Scientist: A helical lysine near the C-terminus stands out in this site. The target is an XRE family transcriptional regulator from Cyanophyceae, and the binder is a nanobody.

The target reads: MSLKTKRLIDNNPQTNEYRIDALSEKPLEPLEYCQRWLEMSPDERGYRKACIAALAEATGLSERTIGNWGQNFERRPNYVVHILRMADMLNQIRKIVLPPDYPQK

The starting nanobody reads: QVQLVESGGGLVQPGGSLRLSCAASGRNLETSRINWVRQPPGKGLEWVSGIDLEINIATYADSVEGRFTIIRDNDKKMVYLQMTSLKTEDTAVYYCARTGGLSNRLSYEGQGTQVTVSS

Backbone model:
């Protein structure tokens, strides 16, 4: 692995402590997952459709299935929140270890 | 969402030091990764370093590791890039840029801050 991790140091040491073990293992509700990972305001047109697409990508379930979970996805199967936490953790790891994409000229 | 403004560039001699500042504000800052990228004269953007604001992990490009350090001040909502042992090849316009969401694309809004390392 070419990336290296370094303990952070600043003028306020309590805010810069190394936090690799701070990754959450708590269940993650579908709406929380969307709020964390979509680059849209919840008030924007098409937000729910974007949520359904993101949830389908994370879970492997169809958009039709996810669309039946209610307005705020409250009727999701119980196992979904564990899958979404795992997807969230993977997204965080990818953000740290993968080089960013630049805007193209 | 997140607004970033960089400053603190200048002219320094090789071996010198300089600290860049990035003022960060806006919605979803907590789930953002703040990056320093640079554009050397006549070249494209080059990633320098980044810090994940949620879990406080910093990473660095091989070319700057050991010389540059990200410093975070949550009270002032500032991220700094402390540069030491500067080389002429560090000459560039430096930008503070964000990654977040499901894509890994950089976004930045500032005009950049010029760092010139010259004898």

How do they meet?

Colleague: All structures and outcomes here are computed predictions, not measurements. Numbering is sequential, not an antibody scheme. Your lysine, target K95, forms a salt bridge with binder D52. The binder's CDR loops also reach target R36, W37 and E39, while its framework L45 and W47 rest against the target's tail around Y102.

Scientist: What does G101E/N104E do in CDR3?

Colleague: Predicted affinity decreases sharply, and the mutant has no reliable pose. In the baseline, G101's backbone hydrogen-bonds to target E39, and N104 to the target's L98, P99 and D101 backbone. New negative charges may be unwelcome beside those acidic residues.

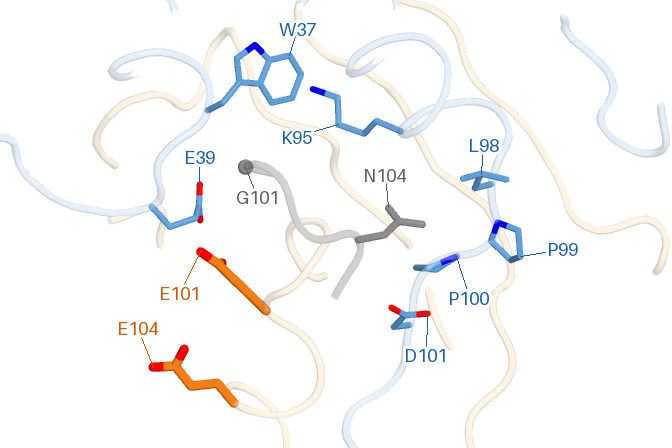
G101E/N104E laid onto the earlier pose near target E39, K95 and D101, with old side chains gray, new ones orange and target residues blue. Here and below, any dashes link polar atoms that lie close in one sampled model; the text counts only contacts that most of the models share.

Scientist: And R33Y/I57W, in CDR1 and CDR2?

Colleague: Predicted affinity holds about level. Y33 adds contact with target I96, while W57 trades target Y18, I20 and I96 for K6 and L8. New framework contacts may offset the loss of D52's salt bridge.

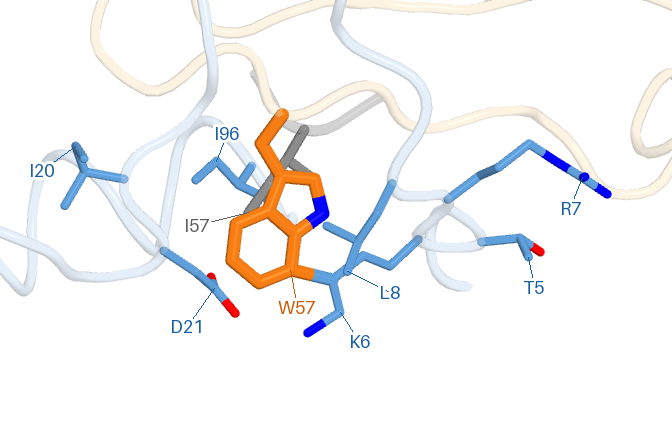
I57W with target K6, L8, I20 and I96.

Scientist: What about S32W/R33W?

Colleague: There is little change in predicted affinity. W32 finds no lasting partner. W33 lies against target K95 and I96, as tyrosine does, and D52's salt bridge again disappears.

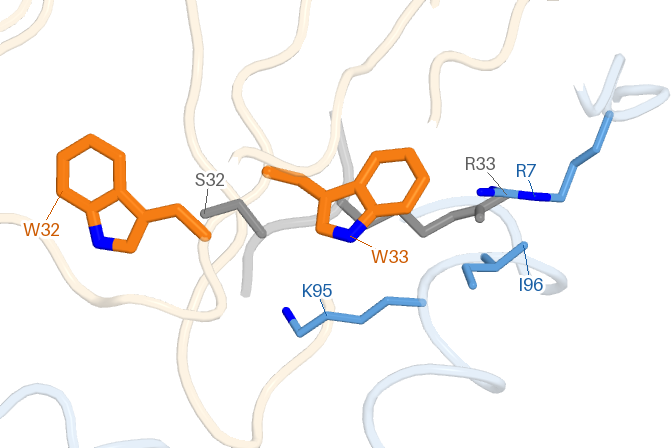
S32W/R33W with target R7, K95 and I96.

Scientist: How does I51F/L106N fare?

Colleague: It decreases predicted affinity. Position 51 stays off the interface, while N106 in CDR3 gives up leucine's packing against target Y102 and its backbone bond to target D101. The tail may prefer a hydrophobic partner, though F51 could also contribute.

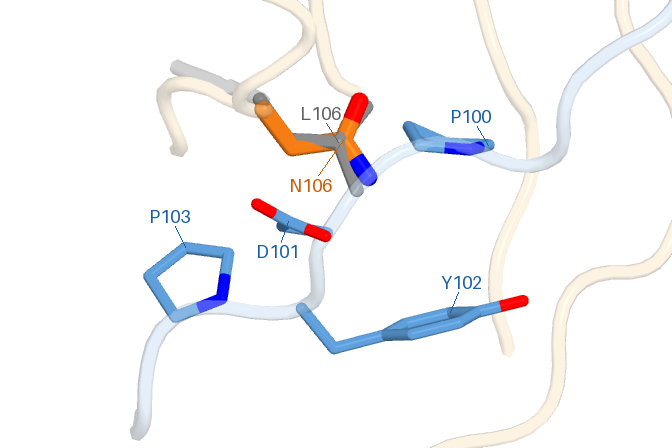
L106N with target P100, D101, Y102 and P103.

Scientist: And T31S/N56G?

Colleague: Predicted affinity is essentially unchanged. The pose shifts, and S31 bonds to target R36's backbone and touches W37, while G56 loses contact with target L8.

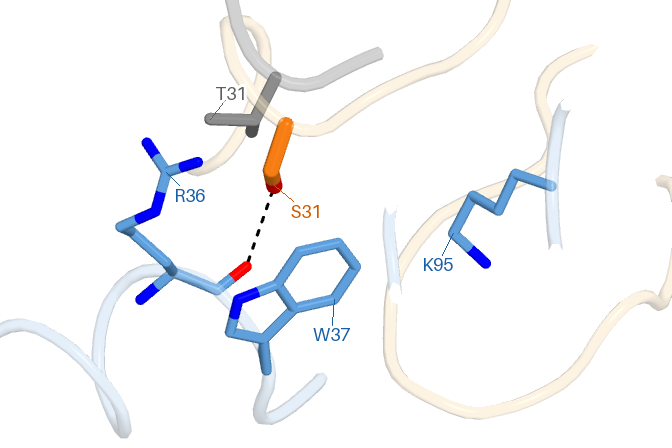
T31S with target R36, W37 and K95.

Scientist: What happens with N28R/D52M?

Colleague: Predicted affinity increases, making this mutant the baseline. In a shifted pose, R28 hydrogen-bonds to target Q35's backbone. M52 replaces the salt bridge with packing against target Q92, K95 and I96. Lysine's long carbon stem can suit a nonpolar neighbor, but neither substitution is tested alone.

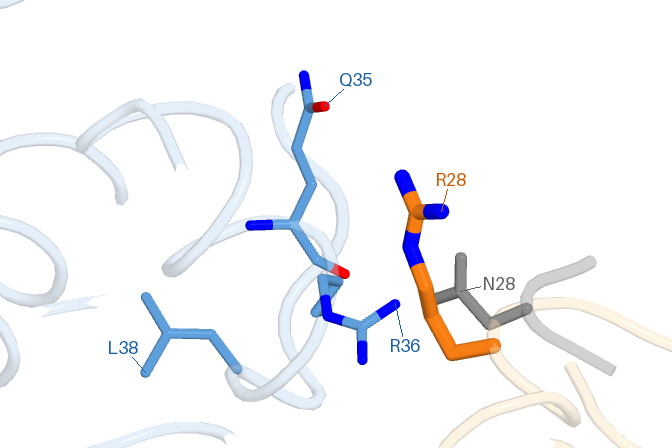
N28R with target Q35, R36 and L38.

Scientist: From there, N56W/G101N?

Colleague: Predicted affinity decreases. W56 reaches target N12 and Q14, and N101 touches target W37 while keeping its backbone bonds to E39 and K95. These added contacts don't explain the decline.

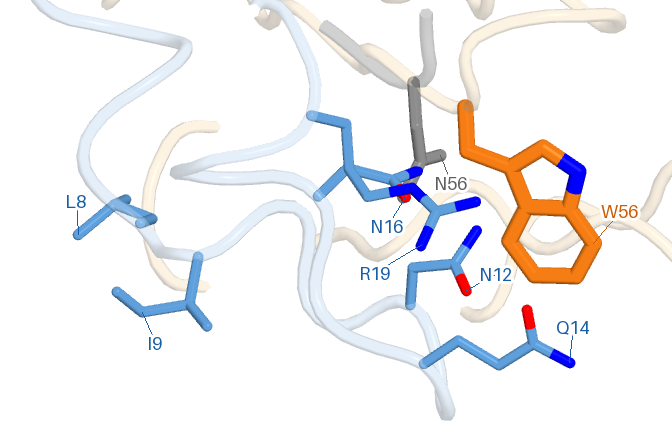
N56W with target L8, I9, N12 and Q14.

Scientist: What about G101A/R105E?

Colleague: This pair also decreases predicted affinity. A101 keeps the backbone bonds, and residue 105 only grazes target D101 either way. Even a methyl group might constrain the loop, or glutamate might be repelled by that aspartate.

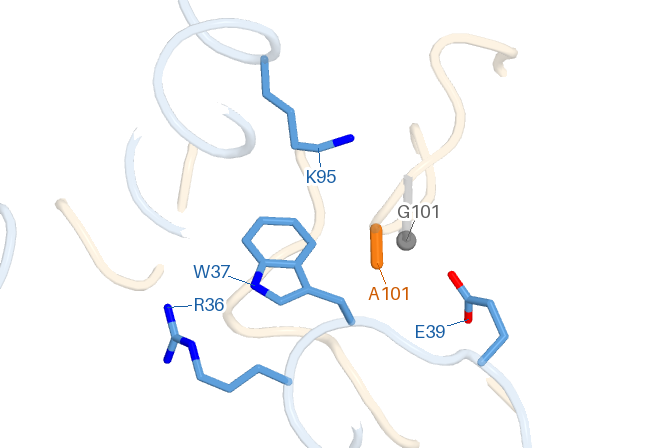
G101A with target W37, E39 and K95.

Scientist: And R28G/E54Y/N56G?

Colleague: The result is a decrease in predicted affinity. The pose moves, G28 loses the bond to target Q35, and Y54 forfeits glutamate's salt bridge to target R36 and hydrogen bond to Q92. Those losses plausibly matter, although binder E30 now pairs with R36.

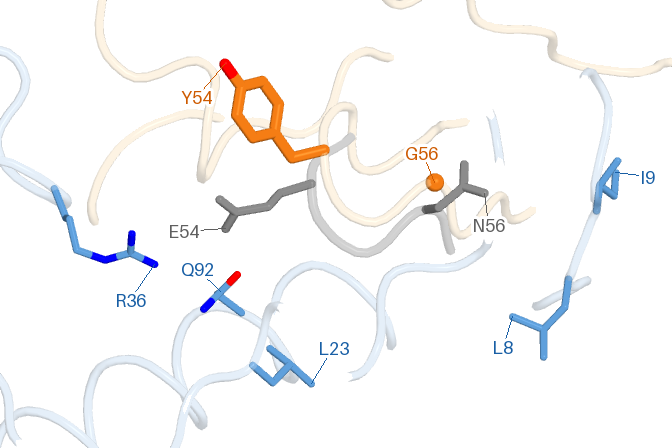
E54Y/N56G with target I9, L23, R36 and Q92.

Scientist: What do the conservative substitutions R33K/L53I/R105K do?

Colleague: They increase predicted affinity and join the baseline. K33 keeps arginine's bond to target K95's backbone, I53 has no stable contact, and K105 only brushes target D101. Binder Y60 gains target I9, but the contacts offer no clear cause.

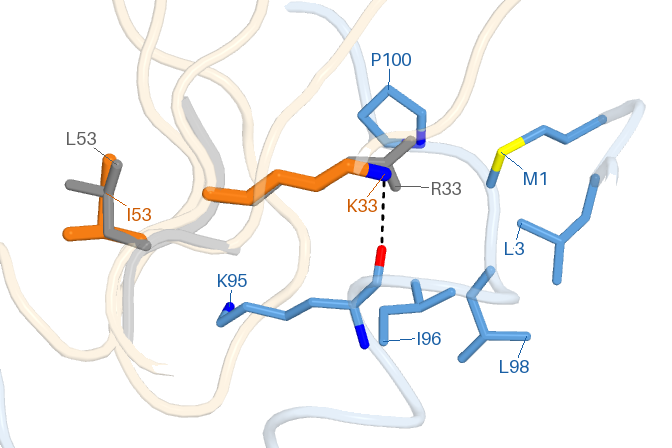
R33K/L53I with target K95, I96, L98 and P100.

Scientist: How about T31W/K33V?

Colleague: Predicted affinity stays about the same. Both positions give up hydrogen bonds to the target backbone, but W31 rests against target Q35 and R36, and V33 against K95, perhaps compensating.

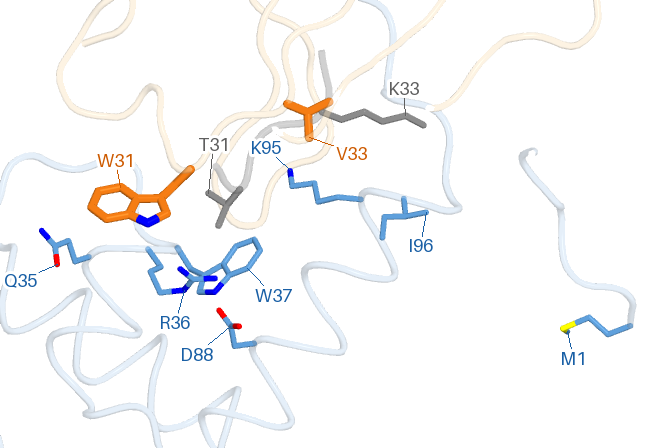
T31W/K33V with target Q35, R36, W37 and K95.

Scientist: And R27S/L102G?

Colleague: Predicted affinity decreases. R27 in CDR1 has little contact to lose, whereas removing L102's side chain strips away packing against target W37. That seems the likelier cause.

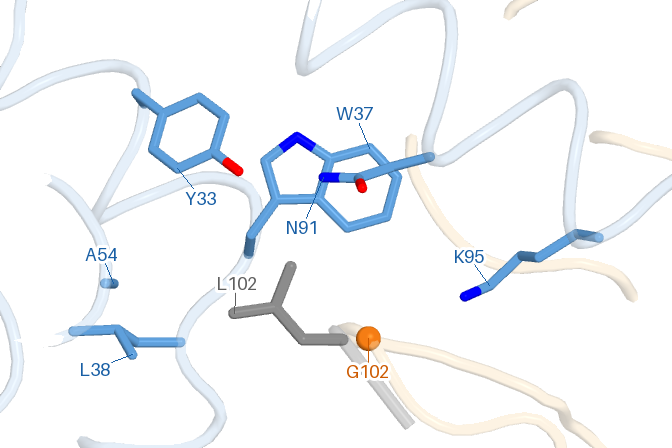
L102G with target W37, N91 and K95.

Scientist: What does G101Y/L102Y do?

Colleague: It brings a large decrease in predicted affinity. Binder Y101 now lies against target W37 and N91 and loses the backbone bond to K95, while binder Y102 moves from target W37 to L38. The rings may be too bulky for the original loop arrangement.

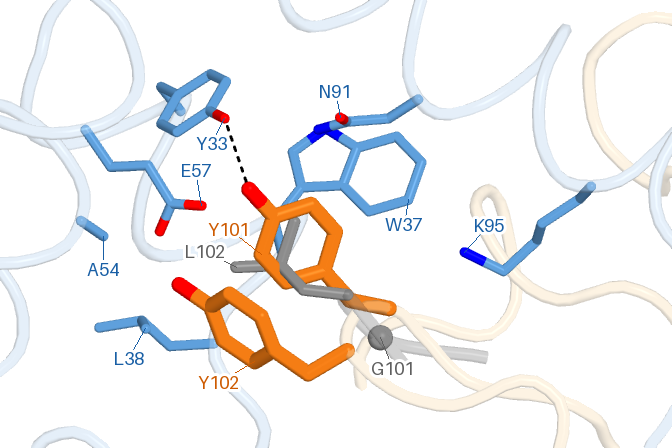
G101Y/L102Y with target W37, L38, N91 and K95.

Scientist: And I55P/I57V in CDR2?

Colleague: Here predicted affinity decreases. The pose shifts, P55 exchanges target Q92 for L23 and I96, and the shorter V57 keeps target I96 but loses L8. Binder M52 also leaves Q92, so proline may be reshaping the loop.

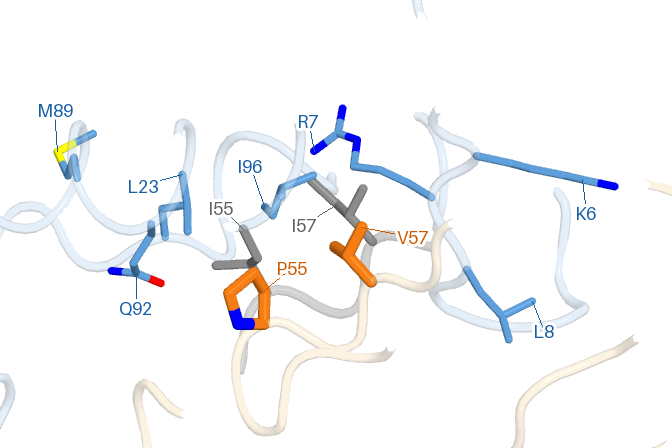
I55P/I57V with target L8, L23, Q92 and I96.

Scientist: What about R28N/Y108E?

Colleague: Predicted affinity increases, and this becomes the baseline. The local contacts don't explain it: restored N28 loses arginine's contacts, and E108, ending CDR3, leaves target P103 and sits near the similarly charged E39. The gain may come from the shifted pose, where binder N35, W47 and T59 meet target P100, P99 and I96, respectively.

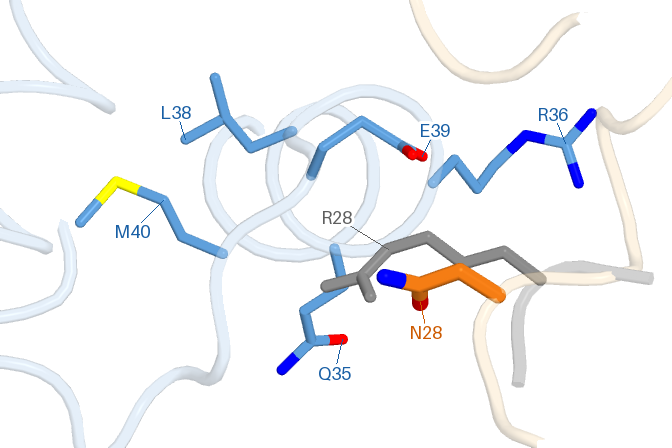
R28N with target Q35, L38 and E39.

Scientist: How does G100S/G101V/L102Y fare?

Colleague: Predicted affinity decreases steeply. S100 gains a backbone bond to target K95, but binder T99 and V101 lose theirs. Tyrosine again lands on target L38, abandoning W37 and N91, which suggests crowding in the loop.

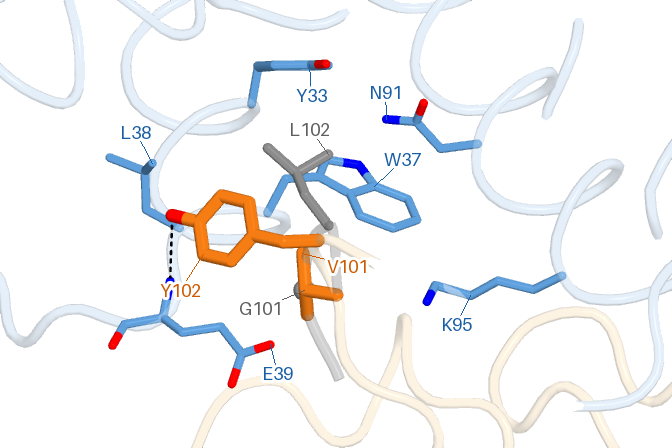
G101V/L102Y with target W37, L38, E39 and K95.

Scientist: And G101M/L102W?

Colleague: The decrease in predicted affinity is large, and no dependable pose emerges. Bulk presumably disrupts glycine's backbone bonding to target E39 and K95 and leucine's fit against W37 and N91.

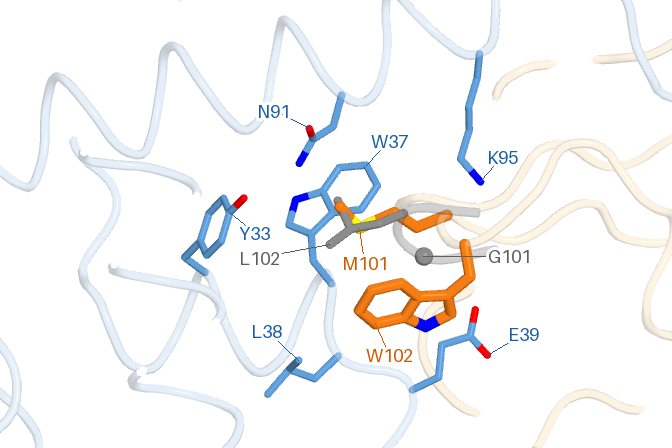
G101M/L102W with target W37, E39, N91 and K95.

Scientist: Which design is best overall?

Colleague: The one carrying R33K/D52M/L53I/R105K/Y108E, with position 28 back to asparagine. Its predicted affinity is far above the starting design's, and its interface is modelled with confidence.

Its sequence is: QVQLVESGGGLVQPGGSLRLSCAASGRNLETSKINWVRQPPGKGLEWVSGIMIEINIATYADSVEGRFTIIRDNDKKMVYLQMTSLKTEDTAVYYCARTGGLSNKLSEEGQGTQVTVSS

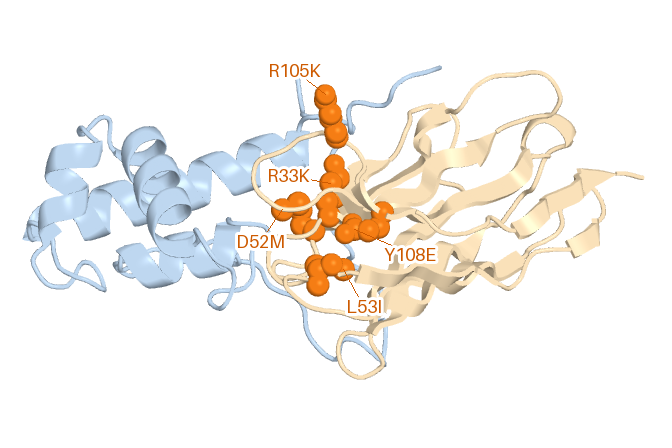
The final complex, with the target pale blue, the binder pale orange and side chains that differ from the start as orange spheres.

Scientist: So what does this target want from a binder?

Colleague: The predictions favor glycine at binder position 101, bonding through its backbone to target E39 and K95, and leucine at 102 against target W37. Every mutant altering either loses predicted affinity, though always alongside other substitutions.

Around target K95 and I96, they favor nonpolar M52, I55 and I57, with K33 bonding to the target backbone, although binder positions 31 and 33 tolerate variety. Acidic E30 and E54 pair with target R36, and basic R98 with target E39. The target's proline-rich tail takes hydrophobic L45, W47 and L106, plus hydrogen bonds from N104.

The predictions argue most strongly against bulky pairs at binder 101 and 102 or acids at 101 and 104, and they caution against assuming that extra contacts mean a better design.